The binder covers a patch of the ribonuclease VapC from Actinomycetes made up of two helical stretches, two short strand segments and nearby loops, including the N-terminus. This surface offers a mixture of nonpolar side chains, polar side chains and backbone groups.

Target sequence: MMTSPMLLDINVLVALSWDQHVHHGVAHERFAQLTEWSTCPVTEAGLVRVLMTESAVGRVVTGAEALGQLAALRTVTGWGFLHDDASLADSVIDLRVLMGRRQVTDLHLVNLAARNGRKLATFDAGLRESLVPADRAWVEVWSA

The binder is an antibody Fv, with its heavy chain (HC) and light chain (LC) each numbered sequentially.

Starting design: VH: EVTLKESGPALVKPTQTLTLTCTFSGFSLSEGGAGVGWIRQPPGKALEWLANIHSSDNKRYNPSLKNRLTISKDTSKNQVVLTMTNMDPVDTATYYCARLSFRKLDVWGQGTMVTVSS VL: DIQMTQSPSSLSASVGDRVTITCLASEDVSIYLAWYQQKPGKAPKLLIYAISKLQSGVPSRFSGSGSGTDYTLTISSLQPEDFATYYCQQSFRTPLTFGGGTKVEIK

Folding the sequences together gives this model.
């Protein structure tokens, strides 16, 4: 049995990287079923930013420490990098659903995943539900 | 049914380049979610991972082998090829290819013994 | 590189015995730990992945446990066909690394 290759949303990368995260266990269980998985510049930068946010991770994390965690993540088996070359101006998903500025990054990631023949893995069921039905196949929601 | 089979020379002289081919069936590297890895085992010794390649053409190599390795695939032939340069008698081993799936090497070829001697 | 240390290097046991093999990783490998069985002259066979999950077709007498850096393969009632060498392997980081092996001999 083979699973689809995944681009991992920032919230999945954080769950994998921080052992006190409420979804840490389920993230690793789902992640273990992937042979191939990806990051992109937006998700890598997002991971570093969240790790350095004291209120998010409950302690001070230095830039050097966060970058070290990113570098270690890229040695994990099955990792691949998606270049960030998918424009929202030339989207394969229906962007009429874009109603607020907080959706922009999420829709960018869905478009990038879809253009690369991958699904976006996320804990955000609201993201998937916000898409037109035809586009929901590009998003896999991980839940307990 | 998934199968893999290694082929290549049984005897190689020191300094020569070894070329090994893994021919497989029951899965494809033209579709996502699979990979092929190479592992070797010197007689009576432990297993050593060499390299893997994924359907995305993502490649990884054991850094201890100092750029002696090159891995490639031919998806139309269901083949993966490993080359290893500058062979030495310490490289004498059985060489295996295996399917990489779900972060595990779940199906292995029977292996091919390669002896490096003058 | 993550070093995997197995103990014991060999053991002898009788049919029906409970056998335990230990694997120590030099750093945390999360859940990305597998066990392989290799019989003489044969390729390795995957037994257990993700620490404790049985590969399809593997008898239920095999089990795996552990966390962090310490992992265990257990054979609850040793059978004659379990004569083999067993290897642990981490798939958390490249290079993928194997333990040195544990040879199980039947008395």
């Amino acid at each position: 049995m083979m699973t689809s290759p995944m681009l991992l949303d920032i919230n999945v990368l954080v769950a994998l990287s921080w052992d006190q995260h409420v979804h840490h266990g389920v993230a690793h269980e789902r992640f273990a079923q992937l042979t191939e998985w990806s990051t992109c510049p937006v998700t890598e930068a997002g991971l570093v930013r969240v790790l350095m946010t004291e209120s998010a991770v409950g302690r001070v994390v230095t830039g050097a420490e966060a970058l070290g965690q990113l570098a270690a993540l890229r040695t994990v088996t099955g990792w691949g990098f998606l270049h960030d070359d998918a424009s929202l101006a030339d989207s394969v998903i229906d962007l009429r659903v874009l109603m607020g500025r907080r959706q922009v990054t999420d829709l960018h990631l869905v478009n990038l995943a879809a253009r690369n023949g991958r699904k976006l893995a996320t804990f955000d069921a609201g993201l998937r539900e916000s898409l037109v039905p035809a586009d929901r196949a590009w998003v896999e929601v991980w839940s307990a | 049914e998934v199968t893999l089979k290694e082929s290549g020379p049984a005897l190689v002289k020191p300094t020569q380049t070894l070329t090994l081919t893994c021919t497989f069936s029951g899965f494809s590297l033209s579709e996502g979610g699979a990979g092929v890895g190479w592992i070797r085992q010197p007689p009576g010794k432990a297993l050593e991972w060499l390299a893997n390649i994924h359907s995305s053409d993502n490649k990884r190599y054991n850094p201890s082998l100092k750029n002696r390795l090159t891995i490639s695939k031919d998806t139309s032939k269901n083949q993966v090829v490993l080359t290893m340069t500058n062979m030495d008698p310490v490289d004498t081993a059985t060489y295996y290819c295996a399917r990489l799936s779900f972060r595990k090497l779940d199906v292995w070829g029977q292996g091919t013994m390669v002896t490096v001697s003058s | 590189d993550i070093q995997m240390t197995q103990s014991p290097s060999s053991l002898s046991a009788s049919v029906g015995d409970r056998v335990t093999i230990t694997c120590l990783a030099s750093e945390d490998v999360s859940i990305y730990l597998a066990w392989y069985q290799q019989k003489p002259g044969k390729a390795p066979k995957l037994l257990i992945y993700a620490i404790s999950k049985l590969q399809s077709g593997v008898p239920s007498r095999f089990s795996g446990s552990g966390s962090g850096t310490d992992y265990t393969l257990t054979i609850s009632s040793l059978q004659p066909e379990d004569f083999a060498t067993y290897y642990c392997q981490q798939s958390f980081r490249t290079p993928l690394t194997f333990g040195g092996g544990t040879k199980v001999e039947i008395k």

Every structure and binding outcome here comes from computational prediction, and none has been measured. Each design adds one mutation to the current lead, the best variant so far, and is ranked against it. Binder residues carry an HC or LC label, and all others belong to the target. The first lead is the starting design, which cannot be placed on the target with confidence.

What HC Ser56Ile, in CDR-H2, does to predicted binding is weaken it. A small hydroxyl side chain gives way to a branched hydrocarbon, but neither version docks reliably, so there are no contacts to explain the loss. The serine stays.

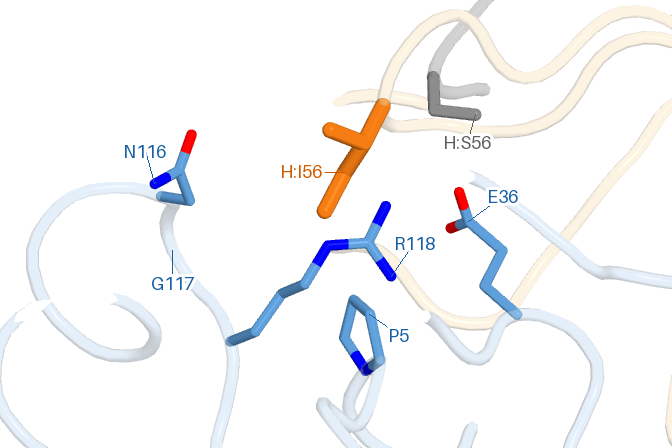
HC Ser56Ile is shown with the old side chain in gray, the new one in orange and target residues, including Pro5, Glu36 and Arg118, in blue. Dashes in these pictures mark polar contacts in a single prediction; the text goes by what most predictions agree on, which may be fewer bonds.

Taken on its own, LC Lys53Phe appears to disfavor binding in the prediction. It trades a flexible positive side chain in CDR-L2 for an aromatic ring. The placement remains too uncertain for a structural explanation, and the mutation is dropped.

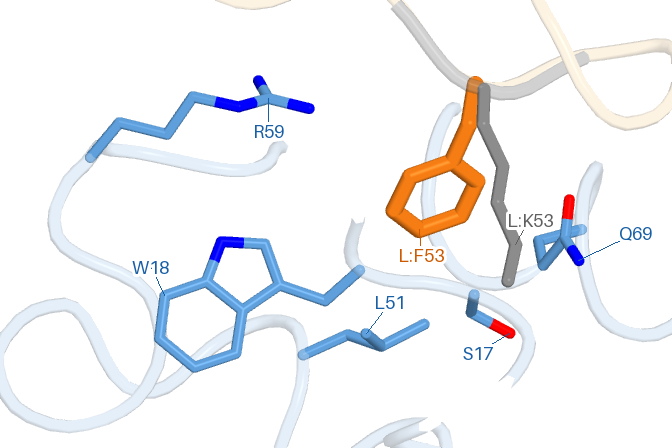
LC Lys53Phe is shown with target Ser17, Trp18, Leu51, Arg59 and Gln69, the old binder laid onto the new pose.

When HC Gly33Ala is introduced into the current lead, modelled binding is weakened. Alanine adds a methyl group and restricts the backbone of CDR-H1, though without a trustworthy complex neither effect can be blamed. The starting design remains the lead.

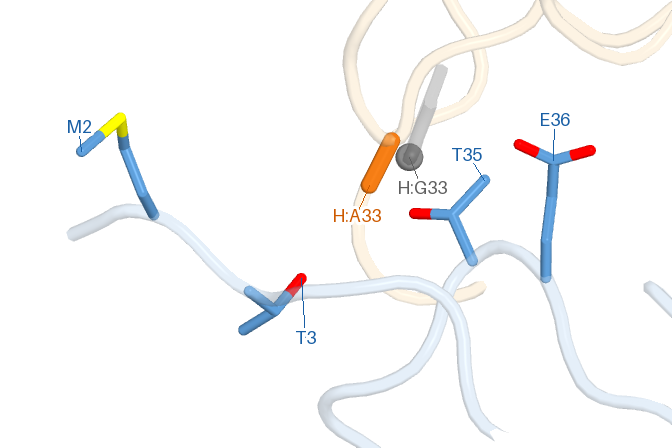
HC Gly33Ala is shown with target Met2, Thr3, Thr35 and Glu36.

Carrying HC Phe102Arg, the binder is predicted to bind better than the current lead, and it now takes up a well-defined position. The new CDR-H3 arginine lies against target Gln33 and hydrogen-bonds to it, while its backbone bonds to Thr35. A long side chain with a polar tip plausibly suits this polar end of the helix better than a phenyl ring, which cannot donate such a bond. This design becomes the lead.

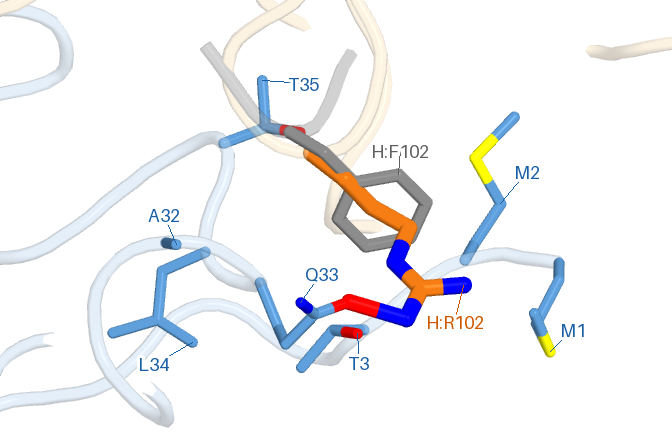
HC Phe102Arg is shown with target residues including Ala32, Gln33, Leu34 and Thr35.

The binder bearing LC Arg93Ser is expected to engage the target far less tightly than the current lead does. In CDR-L3, the arginine hydrogen-bonds to Thr75 and the backbone of Ala72, and rests against Ala72 and Val76. With serine, the complex is no longer confidently modelled. Serine is probably too short to reach across these residues, and the arginine is kept.

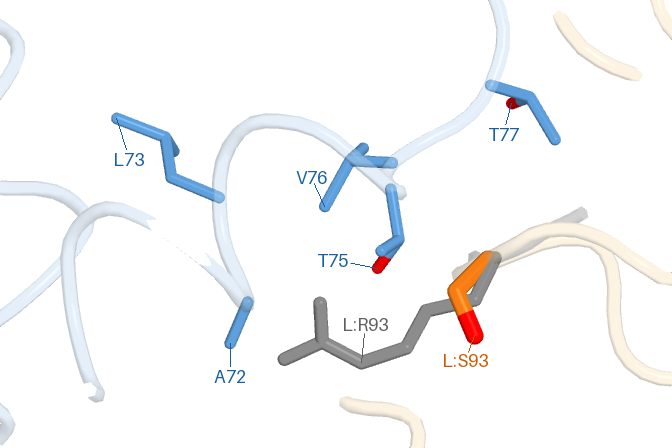
LC Arg93Ser is shown with target Ala72, Leu73, Thr75, Val76 and Thr77.

HC Arg103Ile leaves predicted binding about as it is. This CDR-H3 arginine contacts Phe31, Ala32, Leu34 and Thr77, bonding to both the side chain and backbone of Thr77, whereas isoleucine only grazes Ala32. Its neighbor HC Arg102 gains a bond to the Phe31 backbone and packing against Phe31 and Thr35, but gives up its packing against Gln33 and its backbone bond to Thr35. LC Ser30 also loses a bond to His28. The new HC Arg102 contacts may offset these losses, which would explain how so well connected a residue can be replaced at little cost. The lead keeps HC Arg103.

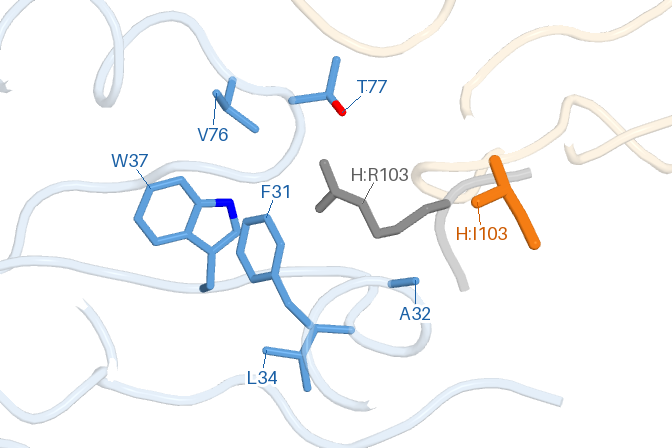
HC Arg103Ile is shown with target residues including Phe31, Ala32, Leu34 and Thr77.

By itself, LC Tyr32Arg appears to disfavor modelled binding. The CDR-L1 tyrosine lies against His28, Phe31 and Ala32 and hydrogen-bonds to the side chain and backbone of His28. Arginine engages only Ala32, through packing and a bond to its backbone. Elsewhere, the bonds from the HC Gly33 backbone to Thr35 and from HC Arg60 to the Trp79 backbone disappear, as does the packing of HC Arg102 against Gln33. A broad ring seems to fit this helix face better than a flexible charged chain, and tyrosine stays.

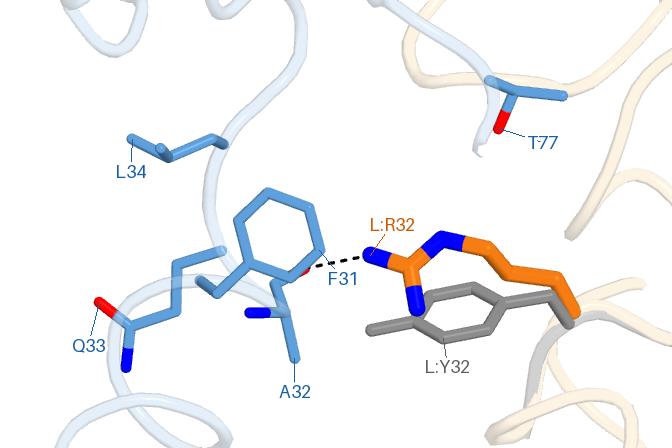
LC Tyr32Arg is shown with target Phe31, Ala32, Gln33, Leu34 and Thr77, the old binder laid onto the new pose.

When LC Leu96Tyr enters the current lead, predicted binding is greatly weakened. The CDR-L3 leucine sits against Thr77, while the tyrosine variant has no dependable placement. The larger, more rigid side chain may not fit here, although no clash can be read from an uncertain structure. Leucine is retained.

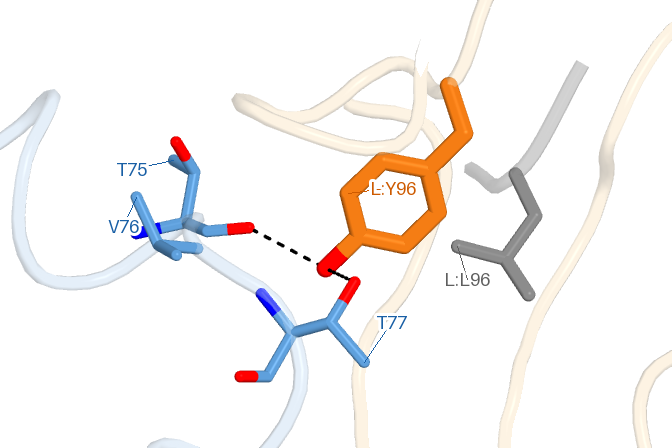
LC Leu96Tyr is shown with target Thr75, Val76 and Thr77.

With HC His54Tyr, the binder is computed to bind far better than the current lead. The CDR-H2 histidine contacts Thr35 and Glu36. Tyrosine keeps both contacts, extends to Gly78 and hydrogen-bonds to its backbone. The HC Ser56 backbone gains a bond to Glu36, while HC Ser55 loses its bond to Glu36, LC Arg93 its packing against Val76, and LC Thr94 a bond to the Thr75 backbone. The benefit probably comes from the longer reach of tyrosine toward a glycine, whose backbone has no side chain to shield it. The mutation is carried forward.

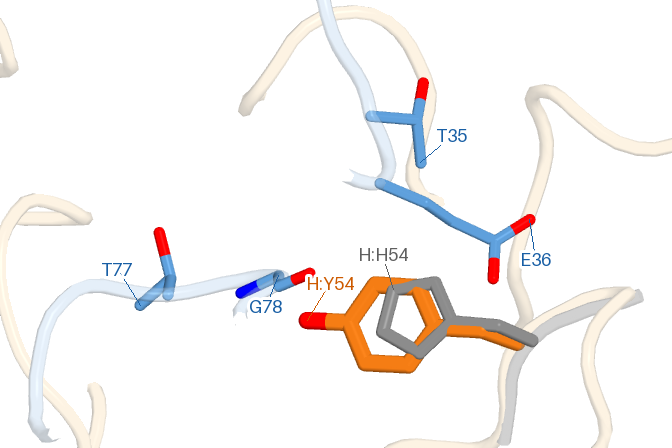
HC His54Tyr is shown with target Thr35, Glu36, Thr77 and Gly78.

The binder bearing LC Phe92Trp is predicted to engage the target more tightly than the current lead does. Both CDR-L3 residues touch Val76 and share a backbone-to-backbone hydrogen bond with Thr77, but tryptophan also reaches His28 and Phe31. Its larger ring system likely helps by bridging the target's loop and helix while preserving the existing contacts. This design takes the lead.

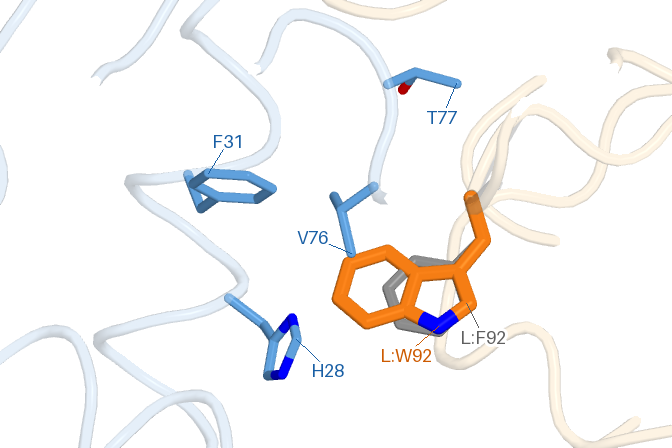
LC Phe92Trp is shown with target His28, Phe31, Val76 and Thr77.

What LC Tyr32Gln does to modelled binding is weaken it. Glutamine loses the tyrosine's bonds to His28 and its close packing, and only brushes Phe31, Ala32 and Thr77. LC Ile31 shifts its contact from His28 to Ala32, and HC Arg103 gains packing against Leu34. Glutamine and arginine can both form hydrogen bonds, yet neither replaces tyrosine, which suggests that the ring and the placement of its hydroxyl matter. The lead is unchanged.

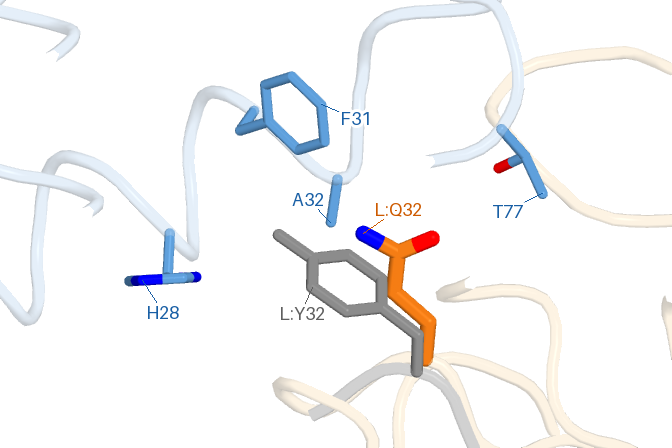
LC Tyr32Gln is shown with target His28, Phe31, Ala32 and Thr77.

Taken on its own, HC Ser55Asp appears neutral for predicted binding. In the current lead this CDR-H2 serine makes only marginal contact with Glu36. Aspartate puts a negative charge near that acidic side chain, while HC Leu100 gains contact with Thr35. The expected repulsion may be screened by solvent or offset by the added packing. The mutation is not adopted.

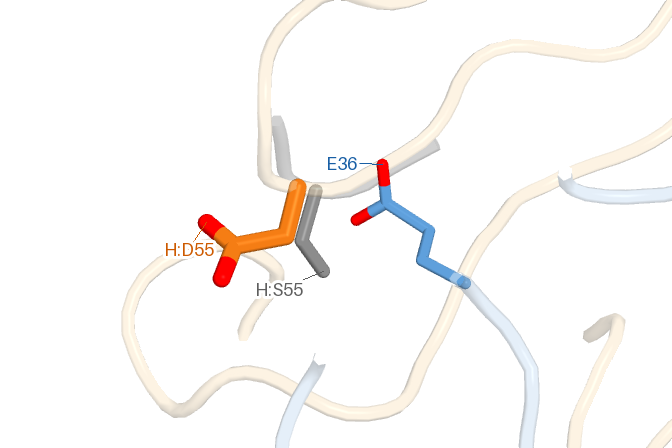
HC Ser55Asp is shown with target Glu36.

When LC Ser91Ala is introduced, computed binding is left essentially unchanged. This CDR-L3 position bonds to Thr77 through its backbone, which alanine also does, so the serine hydroxyl seems dispensable. With no clear gain, the lead keeps serine.

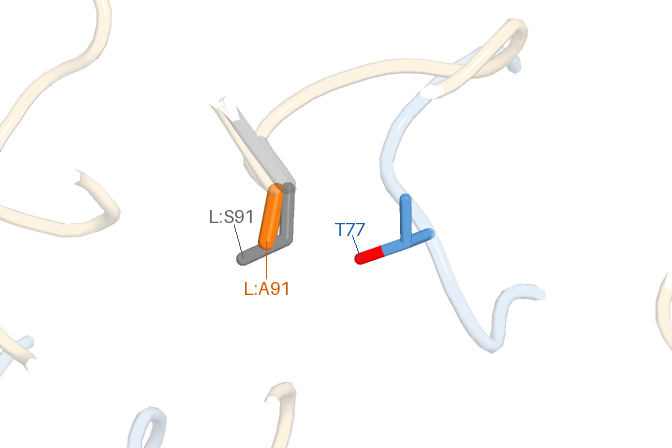
LC Ser91Ala is shown with target Thr77.

Carrying LC Ser30Ile, the binder is expected to bind better than the current lead. The CDR-L1 serine hydrogen-bonds to His28, whereas isoleucine presses against it. A surface hydrogen bond competes with water and can be worth little, so covering the histidine ring with a nonpolar side chain plausibly contributes more. The mutation is kept.

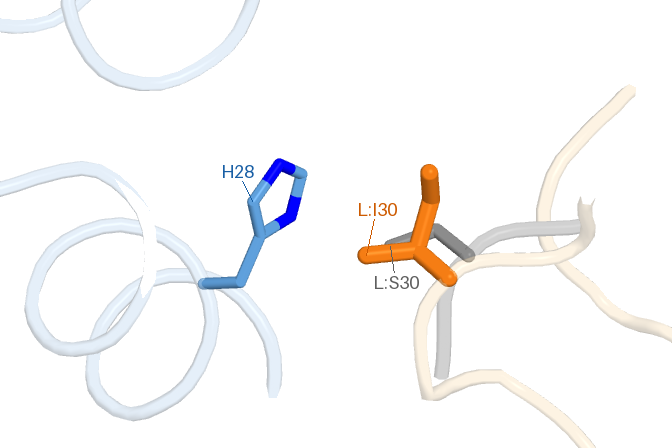
LC Ser30Ile is shown with target His28.

The best design overall is HC Phe102Arg + HC His54Tyr + LC Phe92Trp + LC Ser30Ile. It ranks far above the start in predicted binding, and its interface is confidently modelled.

Its sequence is: VH: EVTLKESGPALVKPTQTLTLTCTFSGFSLSEGGAGVGWIRQPPGKALEWLANIYSSDNKRYNPSLKNRLTISKDTSKNQVVLTMTNMDPVDTATYYCARLSRRKLDVWGQGTMVTVSS VL: DIQMTQSPSSLSASVGDRVTITCLASEDVIIYLAWYQQKPGKAPKLLIYAISKLQSGVPSRFSGSGSGTDYTLTISSLQPEDFATYYCQQSWRTPLTFGGGTKVEIK

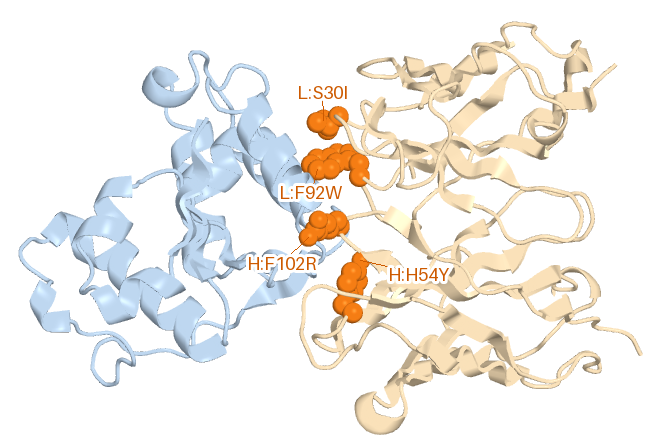
The whole final complex is shown with the target in pale blue, the binder in pale orange and the side chains that differ from the start as orange spheres.

On this target, the predictions favor aromatic and nonpolar cover for the helix face at His28, Phe31 and Ala32, supplied by LC Tyr32, LC Trp92 and LC Ile30. Along the more polar stretches they favor long side chains that both pack and hydrogen-bond: HC Arg102 at Gln33, HC Tyr54 from Thr35 and Glu36 to the Gly78 backbone, and LC Arg93 at Ala72 and Thr75. The CDR-L3 backbone adds bonds to Thr75 and Thr77. Alanine at LC 91, isoleucine at HC 103 and aspartate at HC 55 are each tolerated without benefit.

The predictions argue most strongly against shortening LC Arg93 to serine or enlarging LC Leu96 to tyrosine, and also against flexible polar replacements for LC Tyr32. HC Ser56Ile, HC Gly33Ala and LC Lys53Phe are disfavored too, though they are assessed only in a binder with no reliable placement.